Interviewer: The target is the MTH1187 family thiamine-binding protein from Ignisphaera aggregans: MAIILELKVIPIGTSTTSLSSYIARVVESIARKGYSYILGPMGTVIEINTLDEVSLIVEDVVKCMREQGVDRVLIHVYIDVRFDKDMKPLDKVKSVEEKLKV

The starting binder is this nanobody, numbered sequentially along its chain: EVQLVESGGGLVQPGGSLRLSCVGSGRINFGRYAGWYRQAPGQEPEFLARIVREDTRFYADSVKGRFTISRDLAKSTVYLQMDYLKPEDTAVYYCNAYDSEDRGEAWGQGTQVTVSS

The two are predicted to dock like this:
Amino acid sequence: MAIILELKVIPIGTSTTSLSSYIARVVESIARKGYSYILGPMGTVIEINTLDEVSLIVEDVVKCMREQGVDRVLIHVYIDVRFDKDMKPLDKVKSVEEKLKV
Amino acid sequence: EVQLVESGGGLVQPGGSLRLSCVGSGRINFGRYAGWYRQAPGQEPEFLARIVREDTRFYADSVKGRFTISRDLAKSTVYLQMDYLKPEDTAVYYCNAYDSEDRGEAWGQGTQVTVSS
């Protein structure tokens, strides 16, 4: 079973328009936990091993926002689950590239 | 307020072994997750190992095959067995775990491990 999580974190009602410090702390937490991830301009793609880790990551995001004084956060979570093989973000890109060659 | 206490650090010769312990208070849920990290002076913290539900274990490549995470839920304790220690393993070692009251991770104060001849 292969699980890919895409995470978008949107703090709401902050006193600043700069979101980079809020997002940086979330990315630091993901990196510190040893997850494989890809940071993109629209969100963070994370390779996880169990569905229980979705709730752990979301809870950690919520705690991180509260510690920074954020009163409201919108969290978008997209989950890609494959039962037929183990899949990594790079393997998904490879699969599309190989289909385009044929 | 201290919720996690590491112990078992010390001085060991290269090739030796140590077993670290981390004892948690009642609000700590080692059954949900627990992990071990280390930090050498002037470096970023490094993830070593994590155990989650169903006893699923994850290891950093740098320690895979040498380090083993385990837990005893009845004793509210998580362990790190460290074998074939190298001078590069010298660091302060930290445990973390799920804190049911804060709904997030809690960290210990750390225990020093020194690998030197």

How does it sit?

Designer: Mostly against the target's helices. The nanobody's R32 and Y33 in CDR1 and Y98 in CDR3 gather around target L56. CDR2 reaches target Y35, N49 and D52, while framework residues Y37, F47 and W107 cover the stretch from target R32 to G34. All structures and binding outcomes here are predictions from modeled complexes, not measurements.

Interviewer: The first round mutates the nanobody with R50D+Y98N. R50 hydrogen-bonds to the target's K33 backbone and rests on its Y35; Y98 contacts target L56 and E59. Is binding unchanged?

Designer: No, predicted binding goes down, and no reliable pose emerges. Aspartate near the target's acidic E53 may be unwelcome, and asparagine offers less surface than tyrosine, but the effects can't be separated. The start remains the parent sequence.

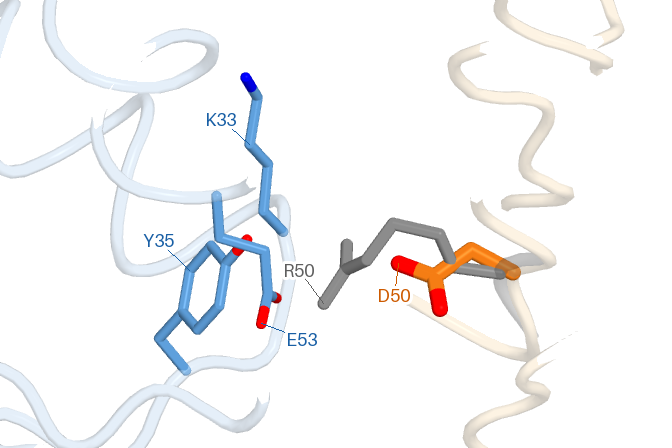
R50D, overlaid on the parent's pose near target K33, Y35 and E53, with the old side chain gray, the new one orange and target residues blue. Dashes in these pictures mark polar contacts in a single prediction; the text follows the consensus of the predictions, so the two can differ.

Interviewer: Y33 lies against target L56, and D102 in CDR3 grazes target K63. Does Y33R+D102E improve complementarity?

Designer: No, predicted binding worsens, with the placement uncertain, so the parent stays. A charged arginine may suit that leucine less well than a ring, though D102E could contribute.

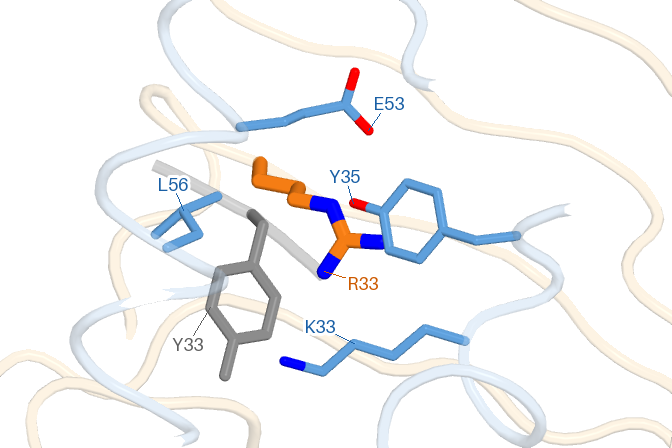
Y33R with target K33, Y35, E53 and L56.

Interviewer: F58 in CDR2 rests on target N49, and G104 in CDR3 just reaches target K63. How would F58R+G104D change the interaction?

Designer: It is predicted to strengthen it. R58 forms a salt bridge with target E53, hydrogen-bonds to its N49 and lies against its Y35, while D104 pairs with target K63. The pose shifts: the nanobody's T56 meets target N49, and its E105 loses the bridge to target R32. Both mutations supply a complementary charge, so either could explain the gain. This becomes the parent sequence.

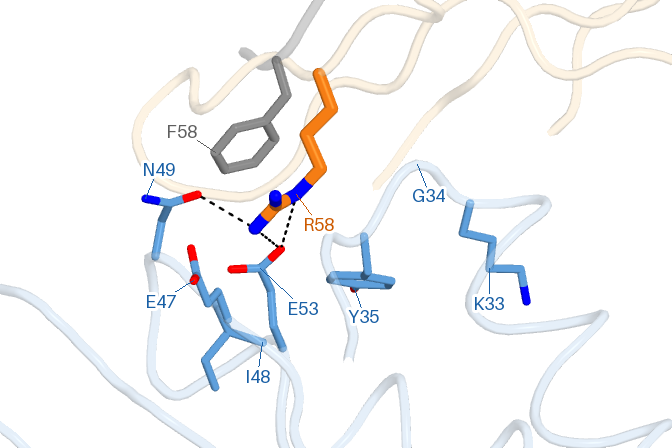
F58R with target residues including Y35, N49 and E53.

Interviewer: N29 in CDR1 has no steady contact, and R53 in CDR2 bridges to target D52. Does N29D+R53G leave binding unchanged?

Designer: Yes, it is predicted to be about the same, and the parent stands. D29 remains clear of the target, and G53 only brushes target D52. That salt bridge seems dispensable, perhaps because water competes for exposed charges.

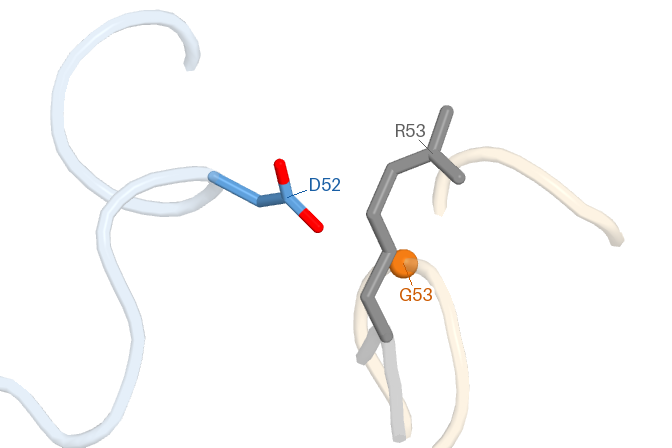
R53G beside target D52.

Interviewer: The nanobody's R32 now bridges to target D52 and E59, hydrogen-bonds to its S55 and lies on its L56. R50 sits against target K33, a like charge. Does R32N+R50Q improve the fit?

Designer: No, predicted binding is far worse, with no dependable pose, and neither mutation is kept. Asparagine lacks the charge and reach to span those partners, a plausible cause, though R50Q isn't cleared by this round.

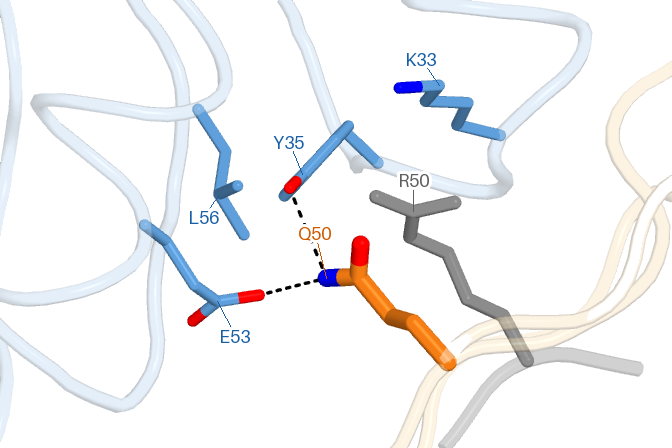
R50Q with target K33, Y35, E53 and L56.

Interviewer: R58 engages target Y35, N49 and E53, while E105 in CDR3 bridges to target K63. How would R58Q+E105D affect things?

Designer: It would weaken the modeled interaction, so the parent stays. Q58 still meets target N49 but offers target E53 only a hydrogen bond. D105 switches to target K33 and sits near the target's like-charged D60. Either the lost charge pair at 58 or that repulsion could be responsible.

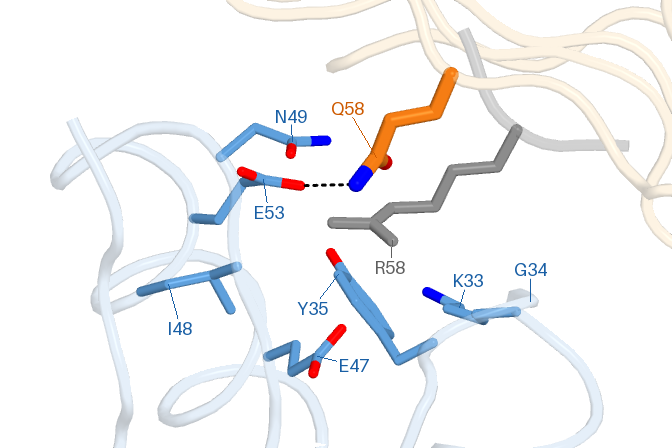
R58Q with target residues including Y35, N49 and E53.

Interviewer: T56 in CDR2 touches target N49, and D104 pairs with target K63. Is binding unchanged by T56S+D104K?

Designer: Yes, roughly unchanged in the prediction, and neither is carried forward. S56 hydrogen-bonds to target N49 as R58 loses its own bond there, and K104 has no steady partner. The bridge from 104 looks optional, unless serine compensates for it.

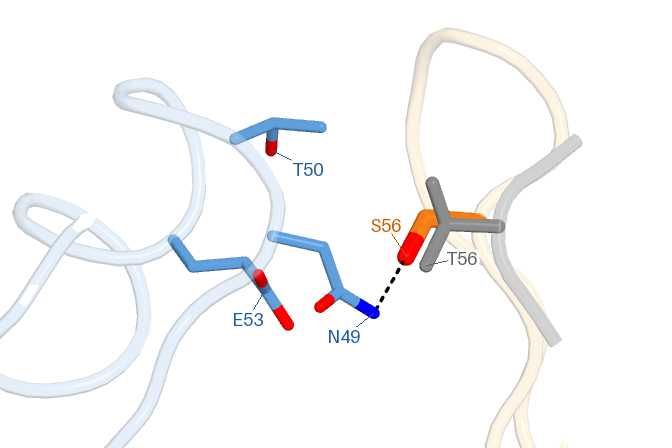
T56S with target N49, T50 and E53.

Interviewer: Does R58Q+D104Q, replacing the residues bridged to target E53 and K63, improve complementarity?

Designer: No, computed binding worsens, and the parent holds. Q58 hydrogen-bonds to target N49 without engaging E53, and Q104 makes no lasting contact. Both variants with R58Q fall back, whereas D104K seems tolerated, so I infer that arginine at 58 matters more.

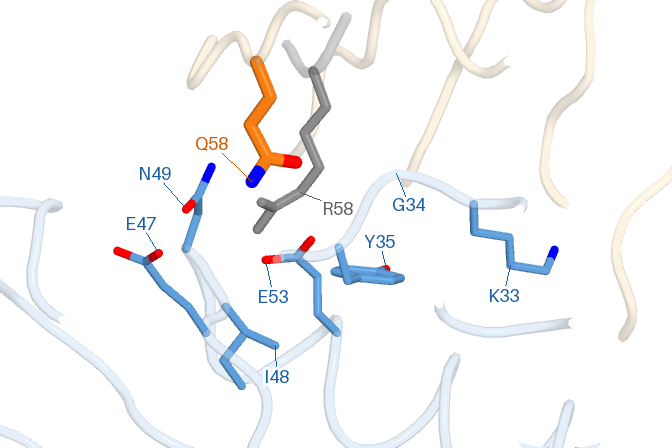
R58Q with target residues including K33, Y35, N49 and E53.

Interviewer: The nanobody's R32 spans target D52, S55, L56 and E59, while Y98 now only skims target E59. What would R32Y+Y98W do?

Designer: It would greatly weaken predicted binding, leaving no trustworthy pose, so it is dropped. Neither ring can form salt bridges with this acidic helix, and their bulk may also be hard to accommodate.

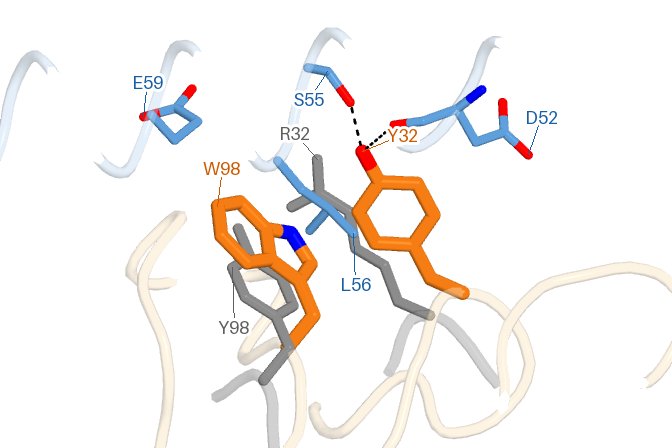
R32Y+Y98W with target D52, S55, L56 and E59.

Interviewer: Y33 rests on target L56, and R50 on target K33. Does Y33W+R50P leave binding as it is?

Designer: No, predicted binding drops sharply, and the model settles on no clear placement. Proline could disrupt the nanobody's strand by removing a backbone hydrogen-bond donor, or tryptophan could crowd the interface. The parent stays.

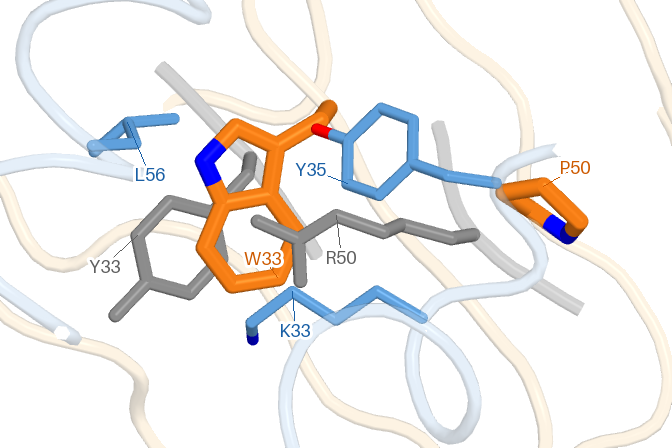
Y33W+R50P with target K33, Y35 and L56.

Interviewer: With R50 beside target K33 and R53 bridging to target D52, does R50Q+R53K improve complementarity?

Designer: No, predicted binding is about level, so the parent is retained. Q50 hydrogen-bonds to target E53, and K53 preserves the bridge. R58 trades its bond to target N49 for bonds to the target's K33 and G34 backbone. Since glutamine is tolerated here, R32N is the likelier cause of the large loss with R32N+R50Q.

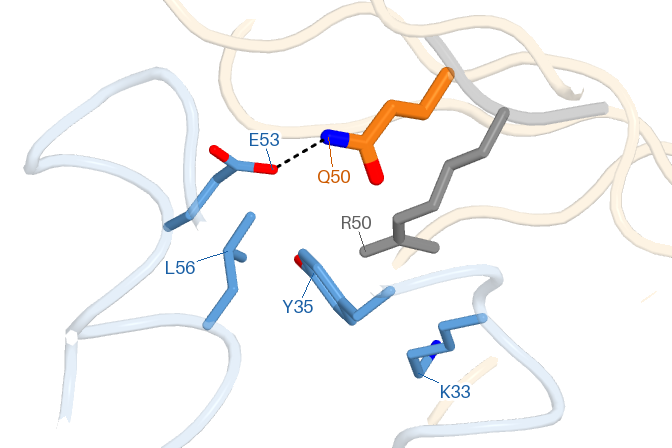
R50Q near target K33, Y35, E53 and L56.

Interviewer: The nanobody's R32 and R53 both bridge to target D52, and R32 also reaches target S55, L56 and E59. How would R32G+R53H change the interaction?

Designer: It is expected to weaken it severely, with no convincing pose, and is discarded. Position 53 has accepted glycine and lysine, so suspicion falls mainly on removing the side chain at 32.

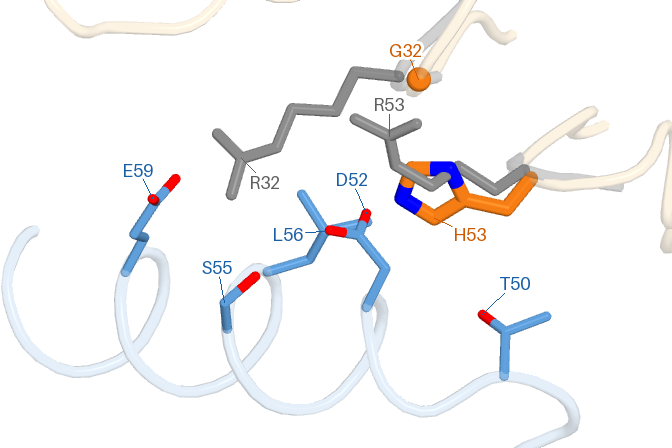
R32G+R53H, overlaid on the parent's pose, with target T50, D52, S55, L56 and E59.

Interviewer: R32K+V52Y alters that same arginine and CDR2's V52, which touches target E53. Is binding unchanged?

Designer: No, predicted binding goes down, and the parent stays. K32 keeps only the bridge to target E59. Y52 lies against target T50, E53 and L56 and hydrogen-bonds to E53, yet the pair still loses. Charge alone at 32 may be insufficient: arginine's broad tip can serve several partners at once. The tyrosine's own effect is unresolved.

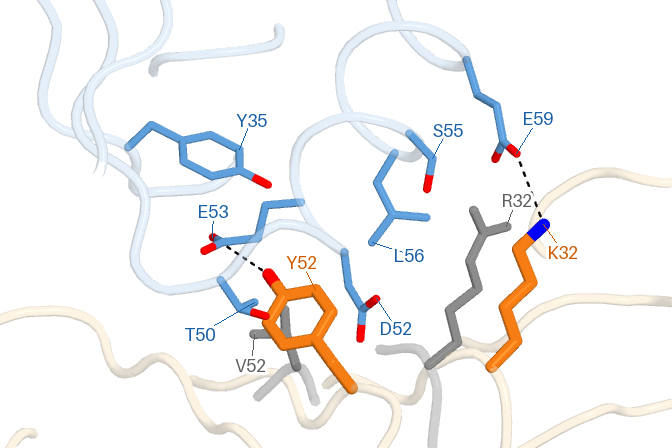
R32K+V52Y with target residues including T50, D52, E53, L56 and E59.

Interviewer: T56 touches target N49, and Y98 skims target E59. Does T56S+Y98R improve complementarity?

Designer: Yes, predicted binding improves, making this the parent sequence. R98 bridges to target E59 and D60, lies along its L56 and hydrogen-bonds to that residue's backbone, despite the target's positive K33 nearby. The nanobody's R103 also meets target E59, while D104 loses its bridge to target K63. S56 only grazes target N49 and T50, so arginine matching the acidic patch is the likelier explanation, though it isn't isolated.

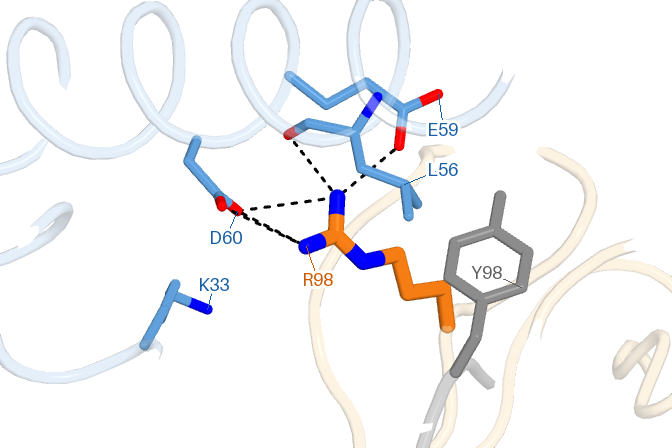
Y98R with target K33, L56, E59 and D60.

Interviewer: R53 bridges to target D52, and its neighbor E54 has no steady contact. How would R53G+E54D change the interaction?

Designer: It would strengthen the modeled interaction, and both mutations enter the parent sequence. G53 hardly reaches the target, but D54 nestles against target T50 and D52, hydrogen-bonding to T50 and, through its own backbone, to D52. The nanobody's V52 also meets target D52, and D104 pairs with target R66. Glycine may let the loop settle closer, offsetting the adjacent negative charges. R53G brought no gain alongside N29D, so D54 or the combination probably matters.

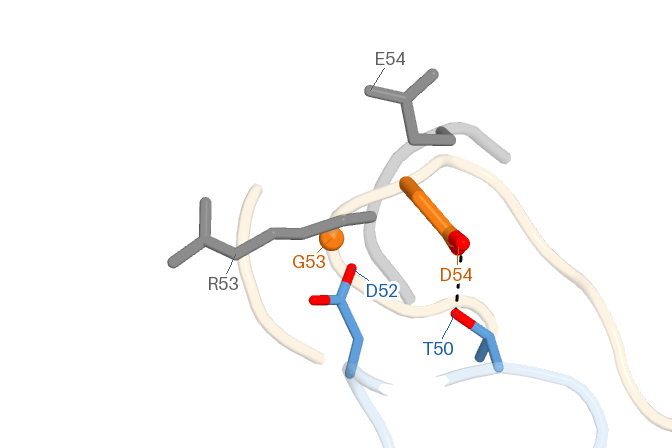
R53G+E54D with target T50 and D52.

Interviewer: Y33 lies on target L56, and R103 in CDR3 now bridges to target E59. Does Y33A+R103Y leave binding unchanged?

Designer: Yes, predicted binding is about the same, and the parent stays. A33 still touches target L56, which the nanobody's R32 and V52 now also reach. Y103 exchanges the salt bridge for contact with target V62. Neither the ring at 33 nor the charge at 103 seems essential, though the effects could cancel.

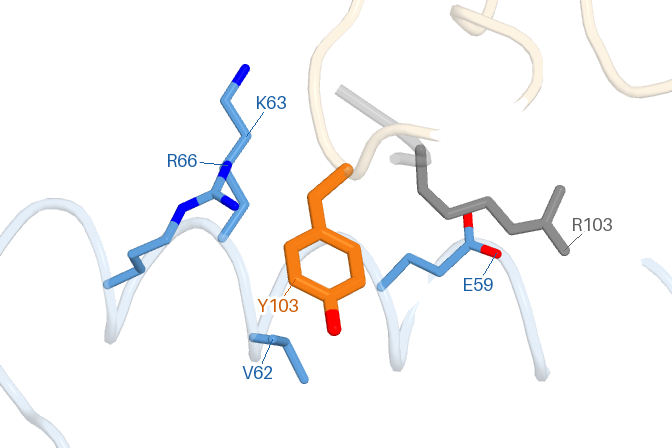
R103Y with target E59, V62, K63 and R66.

Interviewer: Which design is best overall?

Designer: The one carrying R53G+E54D+T56S+F58R+Y98R+G104D: EVQLVESGGGLVQPGGSLRLSCVGSGRINFGRYAGWYRQAPGQEPEFLARIVGDDSRRYADSVKGRFTISRDLAKSTVYLQMDYLKPEDTAVYYCNARDSEDRDEAWGQGTQVTVSS

It is predicted to bind far better than the start, with moderate confidence in the modeled interface.

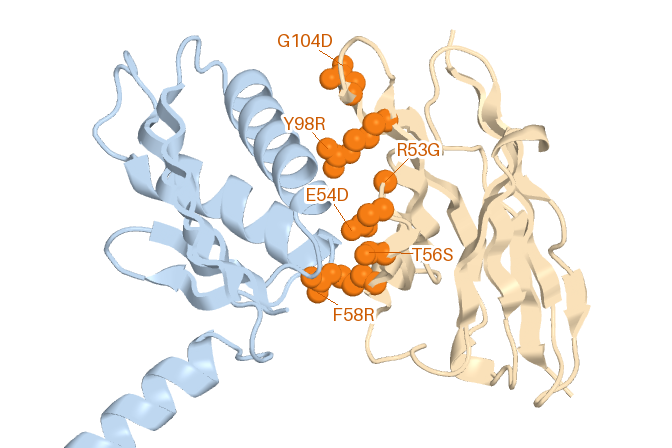
The whole final complex, with the target pale blue, the binder pale orange and side chains that differ from the start as orange spheres.

Interviewer: What does this target want from a binder?

Designer: The predictions favor arginines facing its acidic helix: binder R32 at target S55 and E59, R58 at target E53, and R98 at target E59 and D60. They also favor a close-fitting CDR2, with glycine at 53 and aspartate at 54 beside target T50 and D52. Binder position 33 covers target L56, with tyrosine or, apparently, alanine, and F47 covers target K33 and G34. Acidic binder residues 104 and 105 complement the target's K33, K63 and R66, though 104 looks adaptable.

The predictions argue most against replacing the binder's R32, even with lysine, and then against glutamine at 58. Variants with aspartate or proline at 50, arginine or tryptophan at 33, or asparagine or tryptophan at 98 also fare poorly. Every mutation comes paired with another, so these preferences remain inferences.